Client: The target is a bacterial DUF2218 domain-containing protein. Its site mixes charged and hydrophobic side chains across helices, a strand and loops. How can a nanobody cover the oily parts while satisfying the charges?

Target sequence: MMKSTTQIETVEGKRIAKRLLNHWKHKFEVEETEIYSKILMPTATVTLTAQQQHLEVIIENQQDDVERLEQVVIDHLNRMAQQEFAANWTHQE

Starting nanobody: QVQLQESGGGLVQPGSSLRLSCAASGFDLRDYLMAWVRQAPGKGPEWVSSIDVEISLTWYATSVKGRFSISRDNPSKTLYLQMNSLRPEDSAVYYCARFIFFVRELNYQYRGQGTQVTVSS

Structure prediction before any mutation:
């Protein structure tokens, strides 16, 4: 199990997370609260939490292909926001 | 009409490889989570592997990870399951399935008729 975390600089985190959730809810089970949006994949969970100046992204992954999922998530956030984000991932087992 | 047709099963010895095919029609593979599910005699269905074709992500059950590989050919609307280092425990009818969305139980909307894989010395 690996936990990947990044902070995306944006003031529009809630809107961007909602768009991503709506994009994927037909393929993956989703959980949405006032605080976070969560996407449940077969062996991974993606959690998005909007903050004042950041969108926190946490990926909990049970498989070896961690970097691929990280890139997929960032690519989709870029599409949802129509801009390019810089992502610095930190990893914790 | 949504149709899924599996093929490529057979009788093989332990340690052998097989490649299963699933011909899909009536829908766009990119819009759905696709899976291989297997069922041995007298047992319930067991999830084997899933693929999201749009983003090219794949997932595997622990019992097959490192031995099986799911893939697709988008122009021909075909999914594949490459099965290497086959064991007698892999013997089952294998089904290709289209899921509504992934849940912990097997919640698929469509599956094919299946293809038999038998691994025996």

Consultant: We can compare substitutions, each trial building on the best design so far, the baseline. All structures and outcomes here are predictions from a model, untested by experiment. Numbering is sequential along each chain, without an antibody scheme.

Client: The first trial changes the binder's D to W at position 52, in CDR2, and Y to I at position 108, in CDR3. D52 forms a salt bridge with target K27; Y108 has no lasting contact.

Consultant: The pair is expected to enhance affinity and becomes the baseline. W52 lies against target W24, K27, F28, V72 and H76, while I108 stays off the interface. Neither substitution can be credited alone.

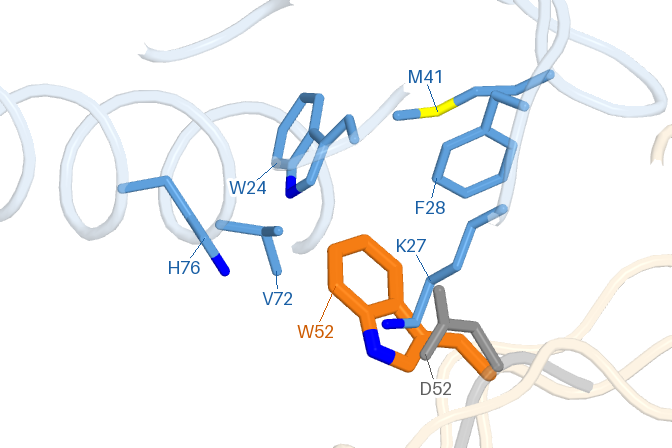
D to W at position 52, with the old side chain gray, the new orange, and target W24, K27, F28, M41, V72 and H76 blue. Here and below, any dashes link polar atoms that lie close in one sampled model; the description keeps to bonds found in a majority of the models.

Client: What about W to N at position 52, changing that same tryptophan, with F to W at position 101? In CDR3, F101 touches target F28 and E29.

Consultant: A large predicted loss, so the baseline stays. The model cannot place this binder reliably, leaving no contacts to explain why.

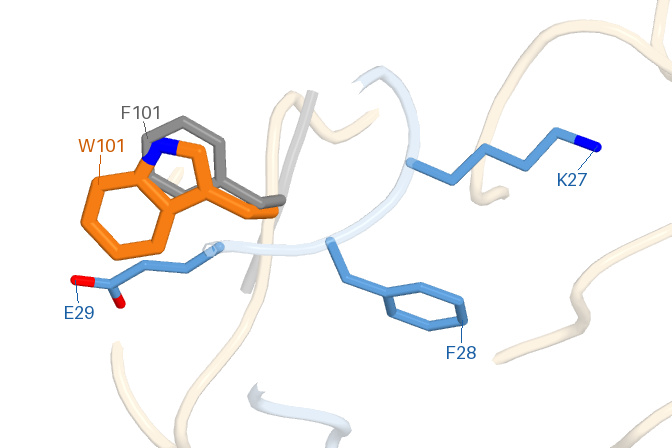
F to W at position 101, with target K27, F28 and E29.

Client: And L to I at position 33, in CDR1, with R to K at position 104? L33 rests on target F28; R104 grazes target E29.

Consultant: Predicted affinity is about unchanged, and neither is kept. The binder shifts, with I33 reaching target K27 and F28 and K104 lacking a steady partner. Contacts gained and lost elsewhere may cancel.

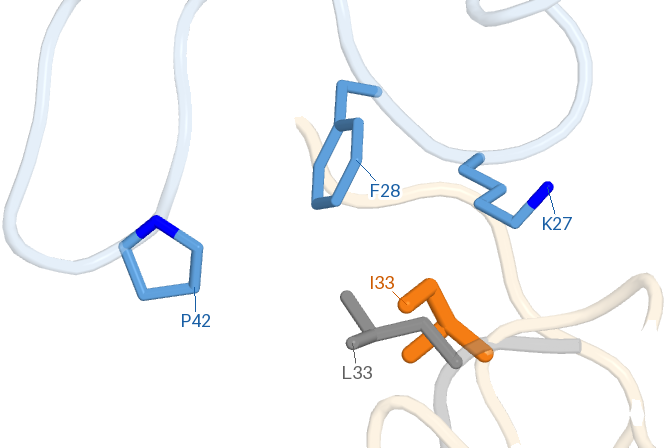
L to I at position 33, with target K27, F28 and P42.

Client: Suppose F to W at position 101 comes with F to M at position 99. F101 meets target F28 and E29; F99 has no stable contact.

Consultant: That is a better predicted binder, and both carry forward. W101 forms backbone-to-backbone hydrogen bonds with target K27 and E29 and covers F28, M41 and P42. M99 brushes target H26 and K27, and binder I100 joins the interface. Together they probably seat CDR3 more snugly along this loop.

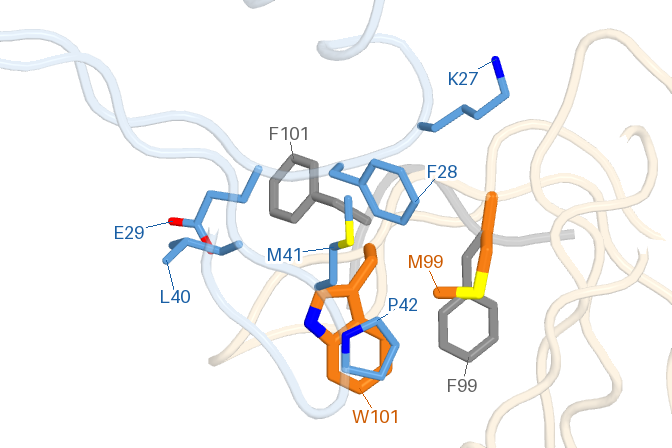
F to W at position 101 and F to M at position 99, with target K27, F28, E29, L40, M41 and P42.

Client: Next come Y to K at position 32 and W to M at position 59. Y32 skims target K27; W59, in CDR2, covers target F28, M41, P42 and T43, hydrogen bonding to T43.

Consultant: By the model, this is far less likely to bind, and it is dropped. K32 has no steady contact, and M59 retains only target P42. Losing the broad aromatic ring is a plausible cause, though not isolated here.

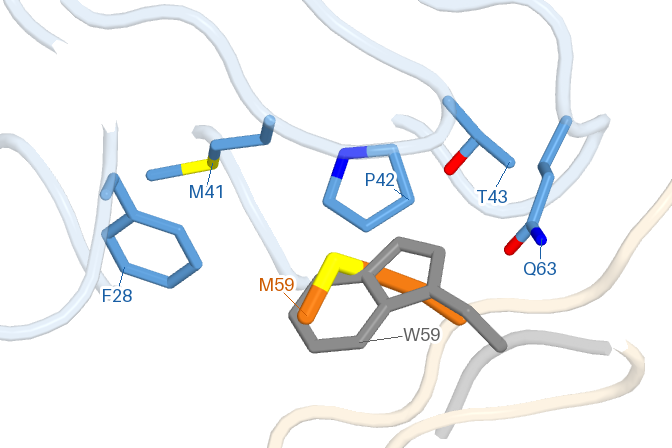
W to M at position 59, with target F28, M41, P42, T43 and Q63.

Client: How about L to I at position 29 and F to K at position 102? Binder L29 makes no lasting contact; F102 leans on target E29.

Consultant: A predicted gain, giving a new baseline. I29 remains uninvolved, K102 still lies against target E29, and binder W52 adds target M41. Lysine may suit its acidic neighbor, although no salt bridge appears.

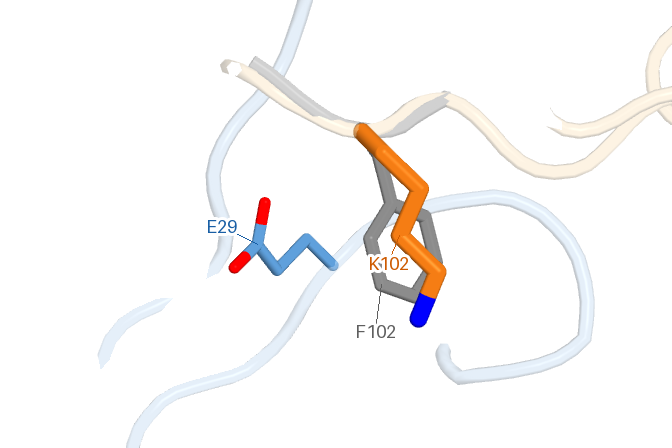
F to K at position 102, with target E29.

Client: What does W to L at position 59 do alone? In this baseline, W59 contacts target F28, P42 and T43.

Consultant: It is expected to reduce affinity sharply, so W59 stays. L59 touches only target P42, and binder L33 loses target F28. Leucine seems too small for the patch, and its side chain cannot hydrogen bond.

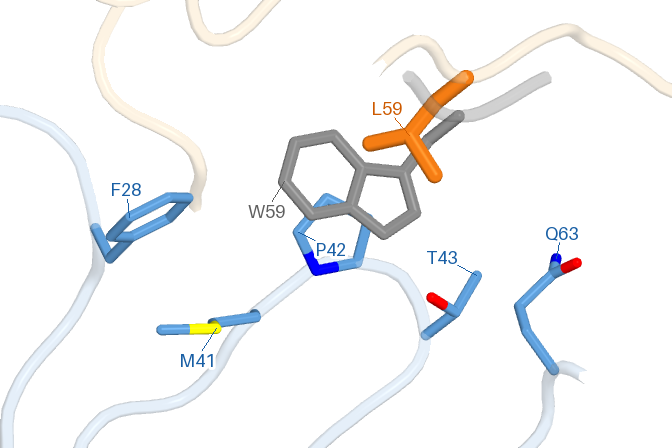
W to L at position 59, with target F28, M41, P42, T43 and Q63.

Client: Consider E to I at position 54 with I to Y at position 55. E54 pairs with target R79; I55 touches target V72 and makes a backbone hydrogen bond to R68.

Consultant: The result is a poorer predicted binder, set aside. Y55 keeps those contacts and adds a hydrogen bond to target H76, but I54 has no steady partner. The lost salt bridge may outweigh the addition.

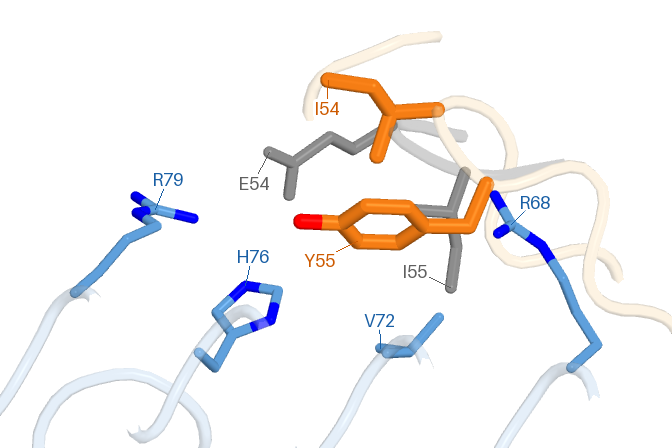
I to Y at position 55 and E to I at position 54, with target R68, V72, H76 and R79.

Client: And D to G at position 31, in CDR1? The backbone of D31 hydrogen bonds to target K27.

Consultant: The prediction hardly moves, and D31 remains. Glycine makes the same bond, suggesting the side chain contributes little.

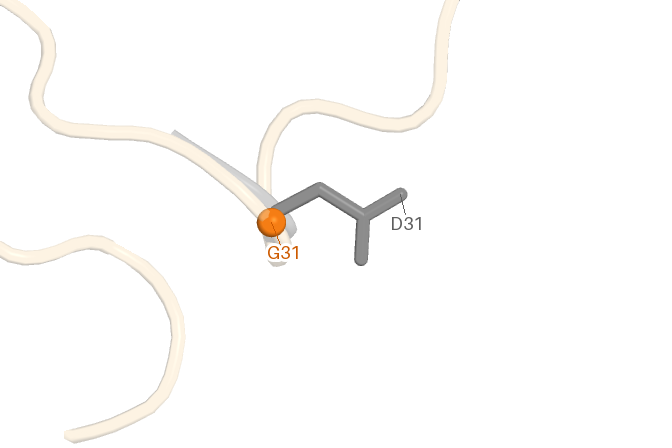
D to G at position 31, with no target residue near enough to draw.

Client: What if that substitution accompanies L to V at position 33? L33 sits against target K27 and F28.

Consultant: A predicted loss; neither is kept. V33 retains both contacts, but G31 only grazes target K27, and binder E54 loses its bridge to target R79. Since glycine alone is neutral, the shorter valine or the combination probably accounts for it.

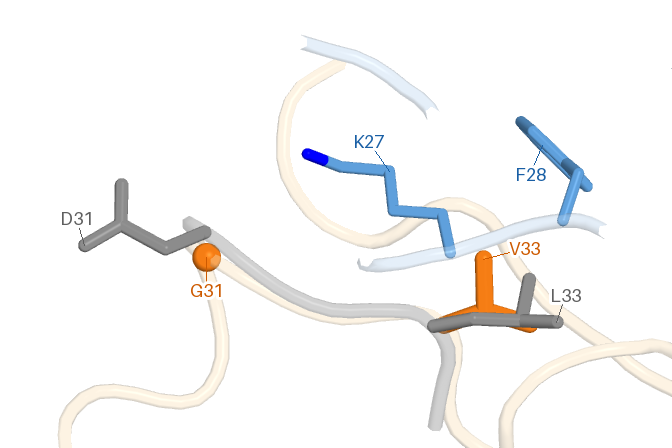
L to V at position 33 and D to G at position 31, with target K27 and F28.

Client: And L to Q at position 33, against the same two target residues?

Consultant: This variant is much less likely to bind, by the model, so L33 stays. Q33 hydrogen bonds to the backbone of target K27 but gives up the packing. A polar amide apparently cannot replace that hydrophobic cover.

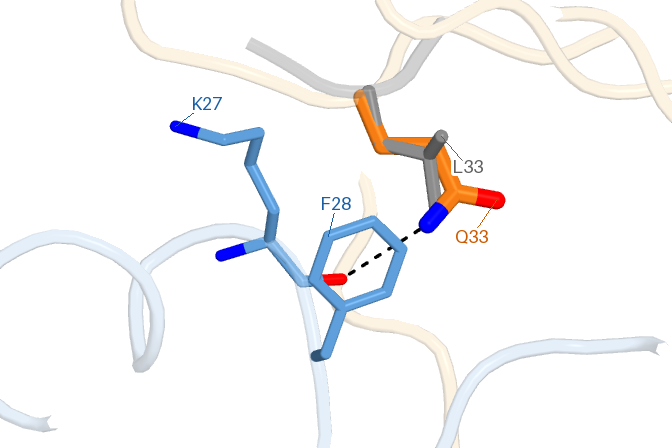
L to Q at position 33, with target K27 and F28.

Client: What of T to Q at position 58? T58 lightly touches target Q63.

Consultant: Expected affinity is much the same, and the baseline stands. Q58 makes an equally faint contact, which suggests a peripheral side chain.

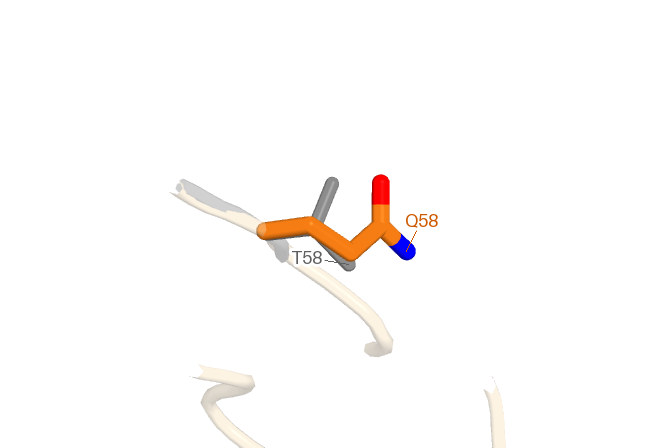
T to Q at position 58, with no target residue near enough to draw.

Client: Take E to R at position 54 with W to P at position 59. E54 bridges to target R79; W59 spans target F28, P42 and T43.

Consultant: The predicted loss is large, and both are discarded. R54 finds no steady partner; P59 touches target P42 and T43 but loses F28 and the hydrogen bond. Charge repulsion and reduced coverage could both contribute.

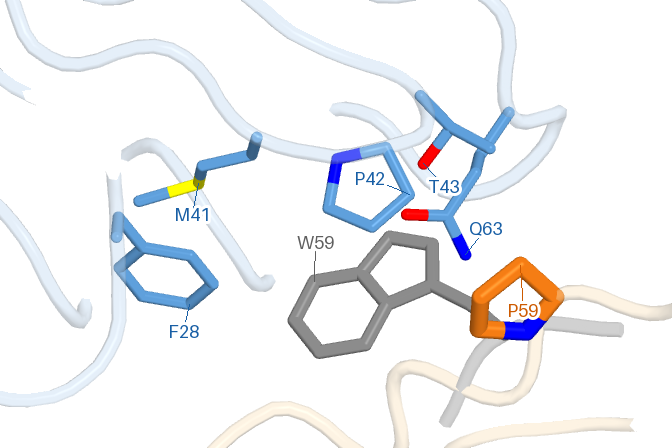
W to P at position 59, with target F28, M41, P42, T43 and Q63.

Client: How does V to Y at position 103 fare? In CDR3, V103 nestles against target L40 and makes a backbone hydrogen bond to E29.

Consultant: It gives a far poorer predicted binder, so V103 stays. Y103 keeps the bond but loses target L40, while binder W59 loses target F28, P42 and its bond to T43. The bulky ring may pry the interface out of position.

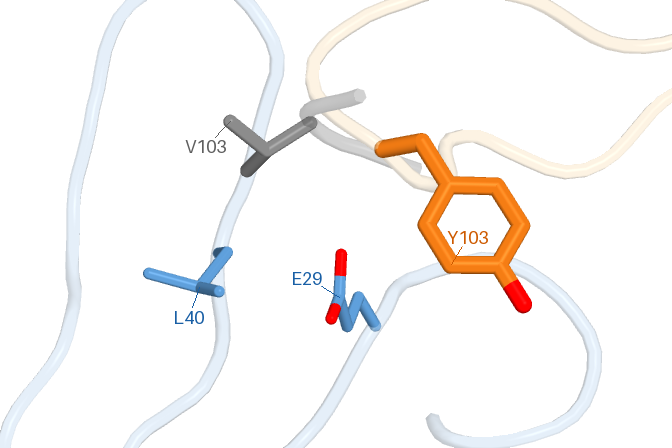
V to Y at position 103, with target E29 and L40.

Client: What about W to D at position 52, restoring the starting residue? W52 now touches target W24, K27, F28, M41 and V72.

Consultant: It is expected to enhance affinity and becomes the baseline. D52 forms a salt bridge with target K27, while binder D31 and Y32 engage target H26, and framework W47 meets target P42. Charge pairing may be preferable with the altered CDR3, or the first trial's gain may come from position 108.

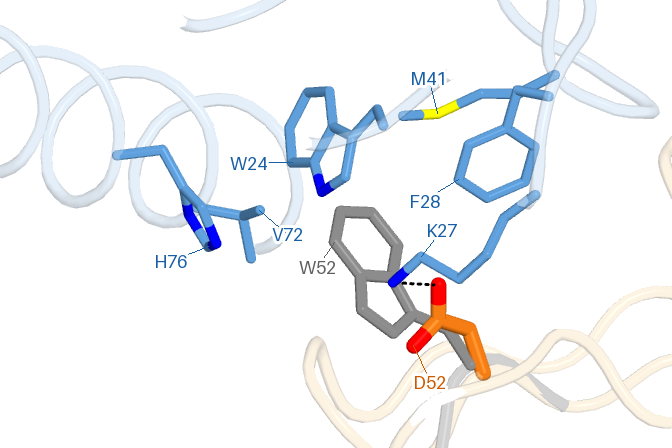
W to D at position 52, with target W24, K27, F28, M41, V72 and H76.

Client: And E to M at position 54 with L to R at position 57? E54 now bridges to target K27 and R79 and hydrogen bonds to H23, W24 and H76. L57 rests on target D65 and R68.

Consultant: A steep predicted loss, and neither is adopted. No reliable arrangement emerges, so contacts cannot explain it, though removing the glutamate's polar network is a reasonable suspect.

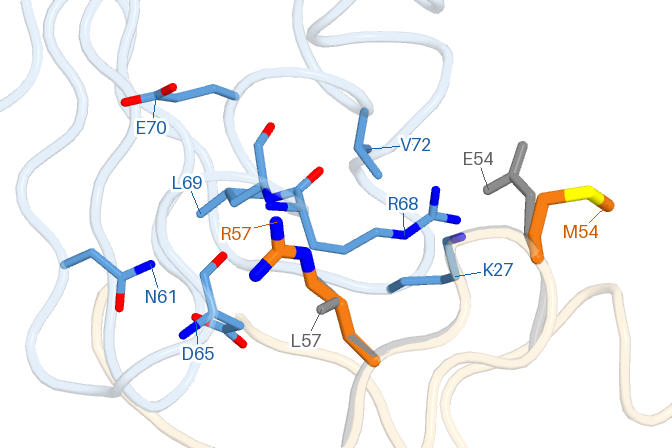
E to M at position 54 and L to R at position 57, laid onto the baseline's pose, with target K27, N61, D65, R68, L69, E70 and V72.

Client: Which design is best overall?

Consultant: The one with I29, M99, W101, K102 and I108, a far better predicted binder than the start, with a confidently modelled interface.

Its sequence: QVQLQESGGGLVQPGSSLRLSCAASGFDIRDYLMAWVRQAPGKGPEWVSSIDVEISLTWYATSVKGRFSISRDNPSKTLYLQMNSLRPEDSAVYYCARMIWKVRELNIQYRGQGTQVTVSS

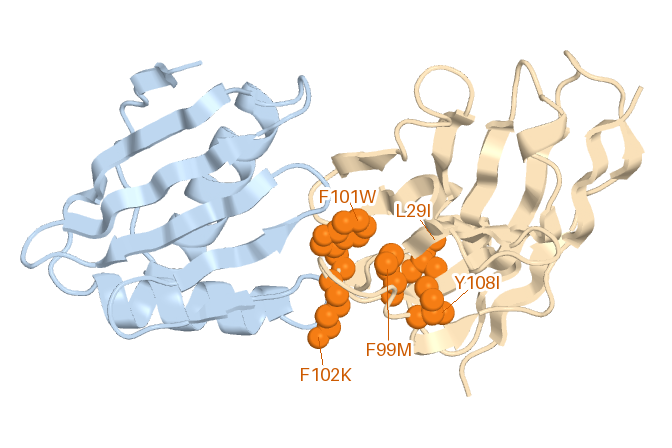
The whole final complex, target pale blue and binder pale orange, with side chains that differ from the start as orange spheres.

Client: So what does this target want from a binder?

Consultant: The predictions favor acidic D52 and E54 facing target K27, with E54 also reaching R79. They favor the broad rings of W59 and W101 over target F28, M41 and P42, hydrophobic L33 against K27 and F28, and compact V103 beside L40. CDR3 backbone bonds run along target K27 and E29, with binder K102 alongside.

Positions 31 and 58 appear more tolerant. The predictions argue against shrinking W59, making position 33 polar or putting a bulky ring at 103. Removing the acid at 54 also looks unfavorable, though that evidence comes only from paired substitutions.